Designing an antibody Fv against a DUF6881 domain-containing protein from Dyella

Let us begin with a leucine, flanked by glycines in a loop of our target, a DUF6881 domain-containing protein from Dyella. Beside that loop lay strands bearing hydrophobic and charged side chains. Every structure and binding outcome here was computed, not measured.

The target: MEYIRVLWKGVGLGYPIEILLEIGPDGYQRRKVERFADGRVALASARFAEGDTRLDETPSPSLAEIDADPEFVAQRMTRMEFERAWNDGFLTRRATS

The starting Fv: VH: QVQLQESGPGLVKPSQTLSLSCTVSGGSVSDSDYVWSWIRQYPGKGLEWIGYIYYSGYTYYNPSLKSRITISQHTSENQFSLKLNSVTVADTAVYYCARSFADNGPKGALDIWGQGTMVTVSS VL: QSVLTQPPSASGSPGQSVTISCTGTSSNIFYPNYYSWYQHHPGKAPKLIISEDSKRPSGVPDRFSGSKSGNTASLTVSGLQAEDEAEYYCSSNNPKKAYVFGGGTKLTVL

Structure prediction before any mutation:
């Protein structure tokens, strides 16, 4: 499993300012967390997807591929950091409703 | 059916503030399903998105214009408004209000538009 | 100003098909460009006829179809009718500007 944090600079409310990826050994996304500038958080997994947040149907881009695009800043994150953000997503959704 | 209608002065002098309102009929400006946009069309040229406002009051503006724009929601009148400061002749355009679905993805489209109002900036 | 390139004009005879192209820039690696098409008769409100590259809103005739290949979106109007004479604008969703538009195509029915 690989865990990647992606920051997206200066985007509108229809696009996430932060994307967190859990990527399996096969290169496919297993879970995704998207956070928006207004505080909304959307989650996706194989079992469910919120709003327009979806797992990619093709292999995920690598950290190097993401970071090569000047619109993004990509960095590795730990599994524990990802799990915290995943679990907080449920609480944030309830708080912003 | 939902309808949008722009209103405001057709003539504005240079350096003044352009103020427009969009009245929503058959729906609510505070409906959490929708985002409310302003768009303009230059004489003989293409369209430019100006900015939008969510039901929550959050706004986002075209970066090229954002220092001069204010978009506001007026729930009691079922309206949203545009103020554009320090206008010049280059701001002469037909101004439209429009609606799109609020979602957390990039698939939105402007599904309902007003008829547009012509604004001329001239001394 | 326009980041989307459309031909300035197109024409066809009644009953024929016409395709209008719209070429944009490459998408970023997370979000493809999604294209919409608007029909605009002078003096009327613009009308959404295609969203998400190929989806028709309720009430739009099925003779209007949209597609995308790479960075090029296409609008096809089949079974051309006199009322199809209008300006047609493509747009794409944009992370920084929400929507960007083509310069428009004037469709003439001969």
């Amino acid at each position: 499993m690989e865990y990647i944090r992606v920051l997206w600079k200066g985007v509108g409310l229809g696009y996430p300012i932060e994307i967190l990826l859990e990527i399996g050994p096969d290169g496919y996304q297993r879970r995704k967390v998207e956070r928006f500038a207004d505080g909304r958080v959307a989650l996706a997994s194989a079992r469910f997807a919120e709003g327009d947040t979806r797992l990619d149907e093709t292999p995920s881009p690598s950290l190097a591929e993401i970071d090569a695009d000047p619109e993004f800043v990509a960095q590795r994150m730990t599994r524990m950091e990802f799990e915290r953000a995943w679990n907080d997503g449920f609480l944030t959704r309830r708080a912003t409703s | 059916q939902v309808q949008l209608q722009e209103s405001g002065p057709g003539l504005v002098k240079p350096s003044q503030t352009l103020s427009l309102s969009c009245t929503v009929s058959g729906g609510s400006v505070s409906d959490s399903d929708y985002v409310w946009s302003w768009i303009r069309q230059y004489p003989g040229k293409g369209l430019e998105w100006i900015g939008y406002i969510y039901y929550s009051g959050y706004t986002y503006y075209n970066p090229s214009l954002k220092s001069r724009i204010t978009i506001s929601q007026h729930t009691s009148e079922n309206q949203f408004s545009l103020k554009l400061n320090s206008v010049t002749v280059a701001d002469t355009a037909v101004y439209y209000c429009a609606r799109s679905f609020a979602d957390n993805g990039p698939k939105g489209a402007l599904d309902i538009w007003g008829q547009g109002t012509m604004v001329t900036v001239s001394s | 100003q326009s980041v989307l390139t459309q031909p300035p004009s197109a024409s066809g005879s009644p009953g024929q098909s016409v395709t209008i192209s719209c070429t944009g820039t490459s998408s970023n690696i997370f979000y493809p460009n999604y294209y919409s098409w608007y029909q605009h008769h002078p003096g009327k409100a613009p009308k959404l006829i295609i969203s998400e590259d190929s989806k028709r809103p309720s009430g739009v005739p099925d003779r209007f179809s949209g597609s995308k290949s790479g960075n090029t979106a296409s609008l096809t109007v089949s079974g051309l009718q006199a009322e199809d004479e209008a300006e047609y604008y493509c747009s794409s969703n944009n992370p920084k500007k929400a929507y960007v538009f083509g310069g428009g195509t004037k469709l003439t029915v001969l």

Numbering ran sequentially along each chain, not by an antibody scheme. Binder residues are marked VH or VL, and unmarked ones belong to the target. Each trial edited the best design so far, the parent sequence.

Trial 1. Summary for VH Y60N: a large predicted setback. In CDR-H2, VH Y60 had lain against target V11 and G12 and hydrogen-bonded to the G10 backbone. Asparagine only grazed G12, probably being too small to cover this stretch of loop. The parent sequence stood.

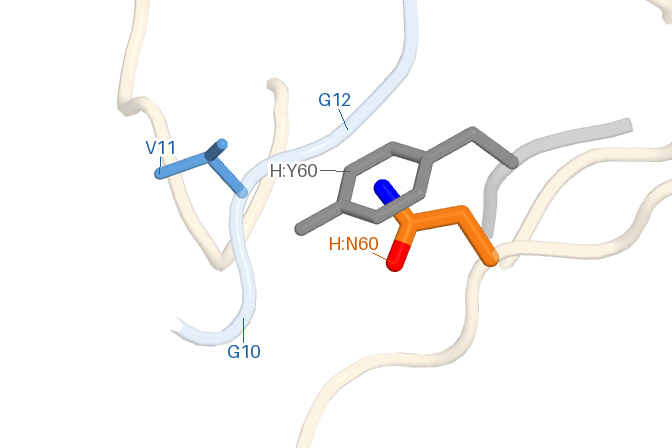
VH Y60N beside target G10, V11 and G12, with the old side chain gray, the new one orange and target residues blue. The close-ups each come from a single predicted structure, whose polar contacts are dashed; the text goes by what most predictions agree on, which may be fewer bonds.

Trial 2. For VH A102Y, the predicted outcome was a gain of affinity. This CDR-H3 alanine had made no lasting contact. Tyrosine reached target L13, already met by VH Y52, Y54 and Y58, and likely buried more of the leucine. Nearby, VH N104 gained packing and a backbone hydrogen bond with target R40. The edit entered the parent sequence.

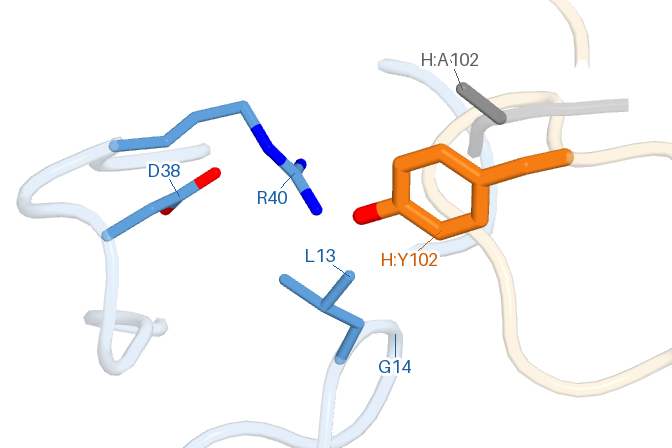
VH A102Y with target L13, G14, D38 and R40.

Trial 3. In the presence of VH Y52L/VL F30G, modelled binding appeared greatly diminished. Leucine kept the tyrosine's packing against target L13 but lost its hydrogen bond to that residue's backbone. In CDR-L1, glycine gave up the phenylalanine's hold on a hydrophobic patch of target V6, I19, I66 and F72. Either loss could have mattered, and neither edit was kept.

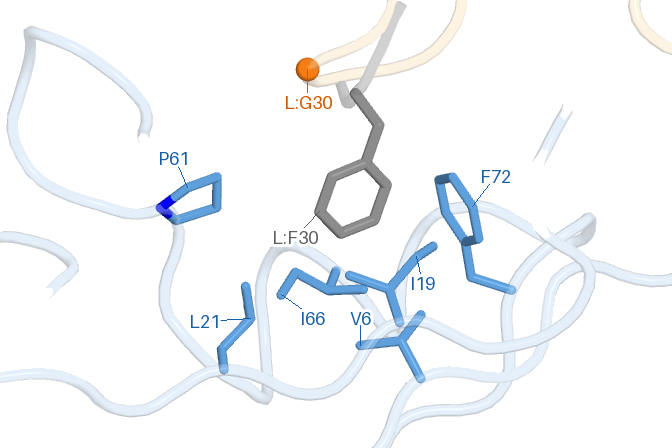
VL F30G with target V6, I19, L21, P61, I66 and F72.

Trial 4. Summary for VH Y54G/Y60G: a major setback in predicted binding. VH G54 no longer met target L13, and VH G60 left the G10–G12 stretch, merely brushing L13. The pose shifted, and VH Y52 and Y58 also lost L13. The rings may have seated CDR-H2 as a unit, and both stayed in the parent sequence.

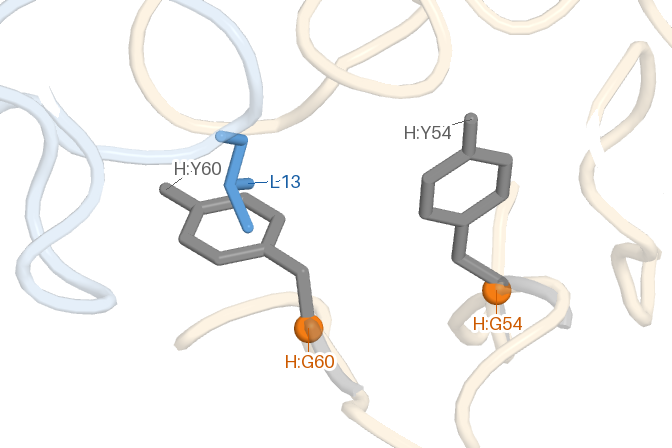
VH Y54G/Y60G near target L13, with the old binder laid onto the new pose.

Trial 5. For VL N28D/F30M, the prediction was a large loss of affinity. VL N28 had rested on target W8 and F72, whereas aspartate hardly reached W8. Methionine retained only a glancing contact with target I19, suggesting that a flexible chain filled the hydrophobic patch less well than a ring. The aspartate's charge may also have hurt. The pair was dropped.

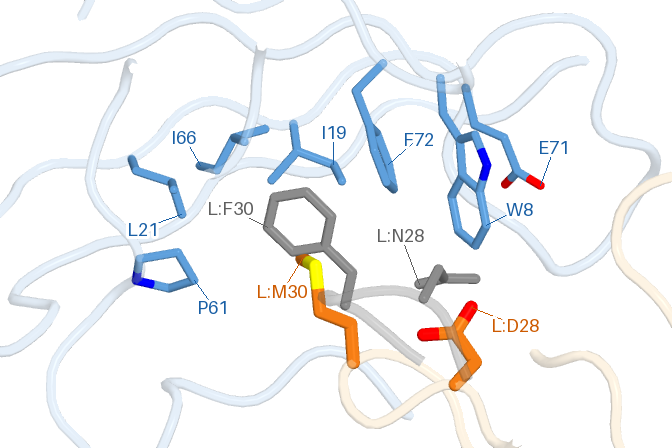
VL N28D/F30M with target W8, I19, I66 and F72.

Trial 6. With VH D103G/VL K96L, predicted binding appeared diminished. Glycine removed a negative charge near target D52, seemingly a relief, but made no steady contact, and VH N104 lost its hydrogen bond to R40. In CDR-L3, leucine traded the lysine's hydrogen bond to the target K9 backbone for packing on G10, V11 and E71. Lost polar contacts may have outweighed that packing. Neither edit was retained.

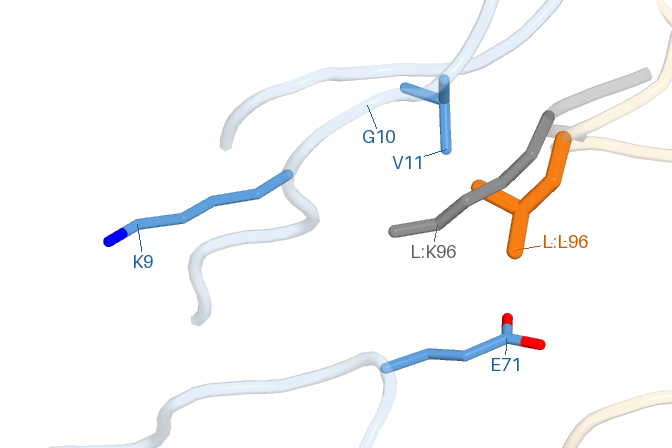
VL K96L with target K9, G10, V11 and E71.

Trial 7. Summary for VL Y31E: a predicted setback. The tyrosine had packed against target W8, Y15 and P16 while hydrogen-bonding to E34. Glutamate kept only W8, and its negative charge was probably unwelcome near E34 and D52. The parent sequence was unchanged.

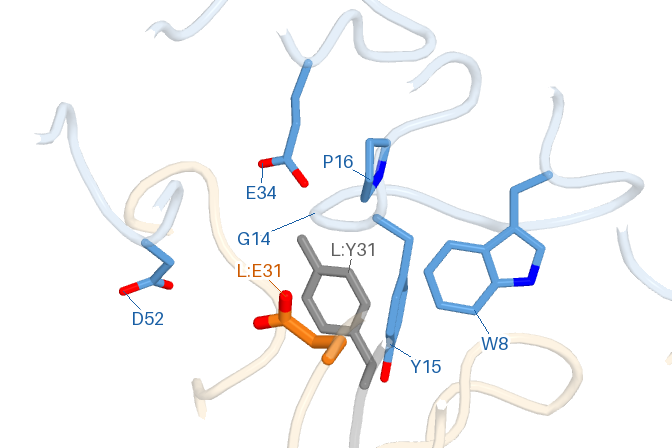
VL Y31E with target W8, Y15, P16, E34 and D52.

Trial 8. For VH N104Y, the predicted outcome was essentially no change in affinity. Both residues packed against target R40 and hydrogen-bonded to it through their own backbone. A main-chain bond can survive a side-chain swap, which may explain the tolerance. Asparagine stayed.

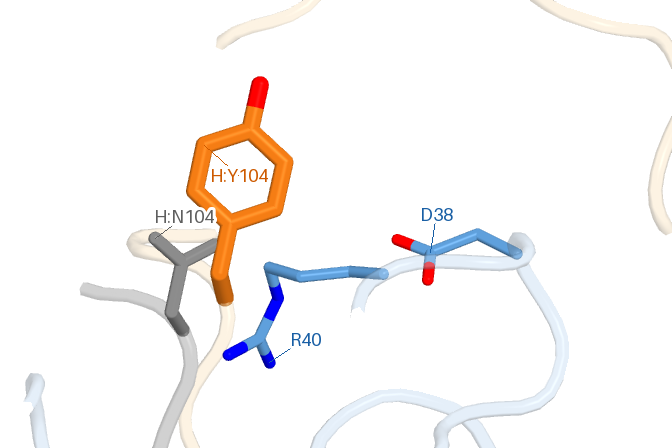
VH N104Y with target D38 and R40.

Trial 9. In the presence of VH Y60W, modelled binding appeared about the same. Tryptophan covered target G10, V11 and G12 as tyrosine had, but without the hydrogen bond to G10. Glycines leave the backbone exposed to a flat ring, so that packing probably mattered more than the hydroxyl. The edit was not adopted.

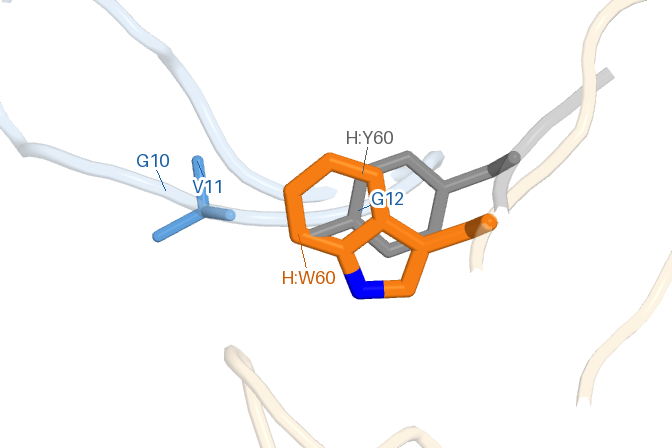
VH Y60W with target G10, V11 and G12.

Trial 10. Summary for VH Y52M/Y102V: a severe predicted setback. Methionine still touched target L13 but lacked the tyrosine's hydrogen bond to its backbone. Valine lost L13 and only skimmed D38 and R40, while VH N104 let go of R40. Thinning the aromatic cluster around L13 was a plausible cause, though the edits' shares were inseparable. Both tyrosines remained.

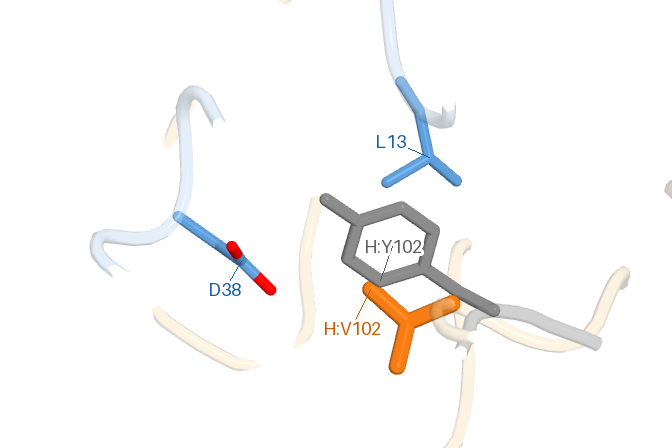
VH Y102V with target L13 and D38, the old binder laid onto the new pose.

Trial 11. For VH Y60I, the computed outcome was a steep loss of affinity. Isoleucine met target V11 and L13 but abandoned G10 and G12, and VH Y52, Y54 and Y58 lost contacts with L13. Hydrophobicity alone seemed insufficient, with a branched chain fitting the loop less well than a flat ring. The parent sequence stood.

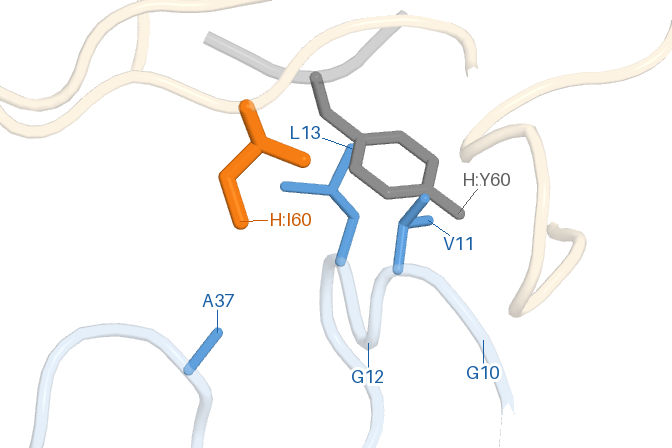
VH Y60I with target G10, V11, G12, L13 and A37.

Trial 12. With VL Y31K/K96Q, predicted binding appeared enhanced. VL K31 preserved the tyrosine's packing on target W8, Y15 and P16, replaced its hydrogen bond to E34 with a salt bridge, and hydrogen-bonded to the D52 backbone. VL Q96 exchanged the lysine's bond to the target K9 backbone for one to E71. A positive charge plausibly suited the acidic spot where glutamate had fared poorly, but neither edit was tested alone. Both joined the parent sequence.

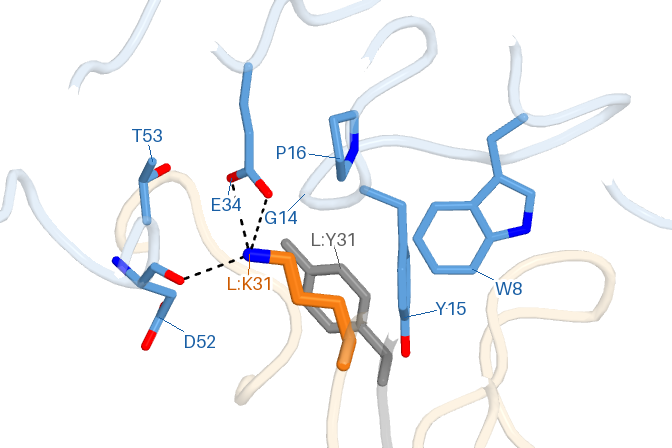
VL Y31K with target W8, Y15, P16, E34 and D52.

Trial 13. Summary for VH Y60F/VL N28S: a predicted improvement. Phenylalanine kept the packing on target G10, V11 and G12 while giving up the hydrogen bond to G10, again suggesting that the ring was what counted. Serine touched target W8, as asparagine had. These contacts did not explain the gain. Both edits were carried forward.

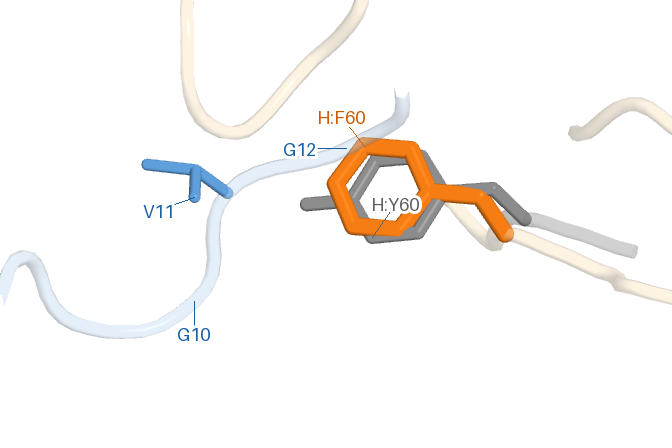
VH Y60F with target G10, V11 and G12.

Trial 14. For VH G105L/VL N94H, predicted affinity was little changed. Leucine packed against target L13, where glycine had only skirted G14 and D52. Histidine, like asparagine, scarcely met target Y15. Perhaps L13 was already well covered, or the loss of VH P106 packing on D52 offset the new contact. The pair was set aside.

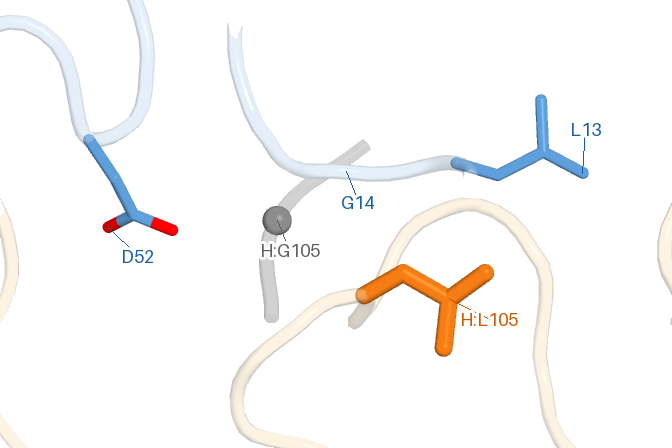
VH G105L with target L13, G14 and D52.

Trial 15. In the presence of VH K107R/VL N93L, predicted binding appeared sharply diminished. VH K107 had packed against target D52 and formed a salt bridge with it, while VL N93 had lightly touched Y15. The edited Fv could not be placed reliably, so its contacts and the cause remained unknown. Neither edit was kept.

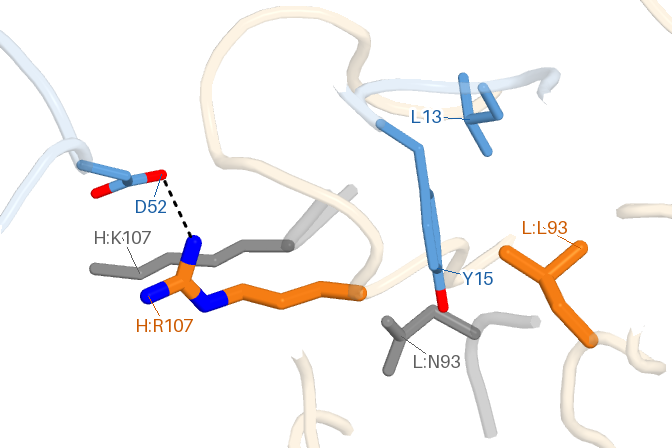
VH K107R/VL N93L with target L13, Y15 and D52.

The best design came from trial 13 and carried VH Y60F/A102Y and VL N28S/Y31K/K96Q. It was predicted to bind far better than the starting Fv, with a confidently modelled interface.

Its sequence: VH: QVQLQESGPGLVKPSQTLSLSCTVSGGSVSDSDYVWSWIRQYPGKGLEWIGYIYYSGYTFYNPSLKSRITISQHTSENQFSLKLNSVTVADTAVYYCARSFYDNGPKGALDIWGQGTMVTVSS VL: QSVLTQPPSASGSPGQSVTISCTGTSSSIFKPNYYSWYQHHPGKAPKLIISEDSKRPSGVPDRFSGSKSGNTASLTVSGLQAEDEAEYYCSSNNPQKAYVFGGGTKLTVL

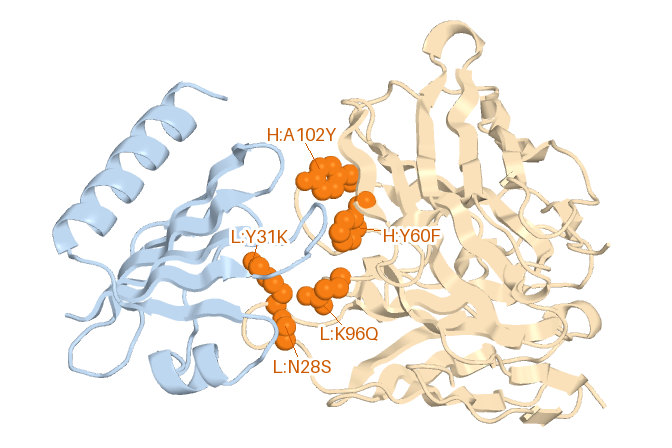
The final complex, with the target pale blue, the binder pale orange and side chains differing from the start as orange spheres.

So what did this target want? The predictions favored aromatic rings around its glycine-rich loop: tyrosines at VH 52, 54, 58 and 102 against L13, and a flat ring at VH 60 over G10–G12, with no hydroxyl required. VL P95 also held that loop through a backbone hydrogen bond to G12. On the hydrophobic patch, the favored design kept VL F30 against target V6, W8, I19, I66 and F72, with VL I29 alongside.

At the acidic residues, the predictions favored lysines, VL K31 for target E34 and VH K107 for D52, though neither was tested in isolation. VH 104 tolerated either asparagine or tyrosine. The clearest things to avoid were small or branched side chains at VH 60 and a negative charge at VL 31. With less certainty, since those edits came in pairs, the predictions also argued against removing the rings around target L13 or at VL 30.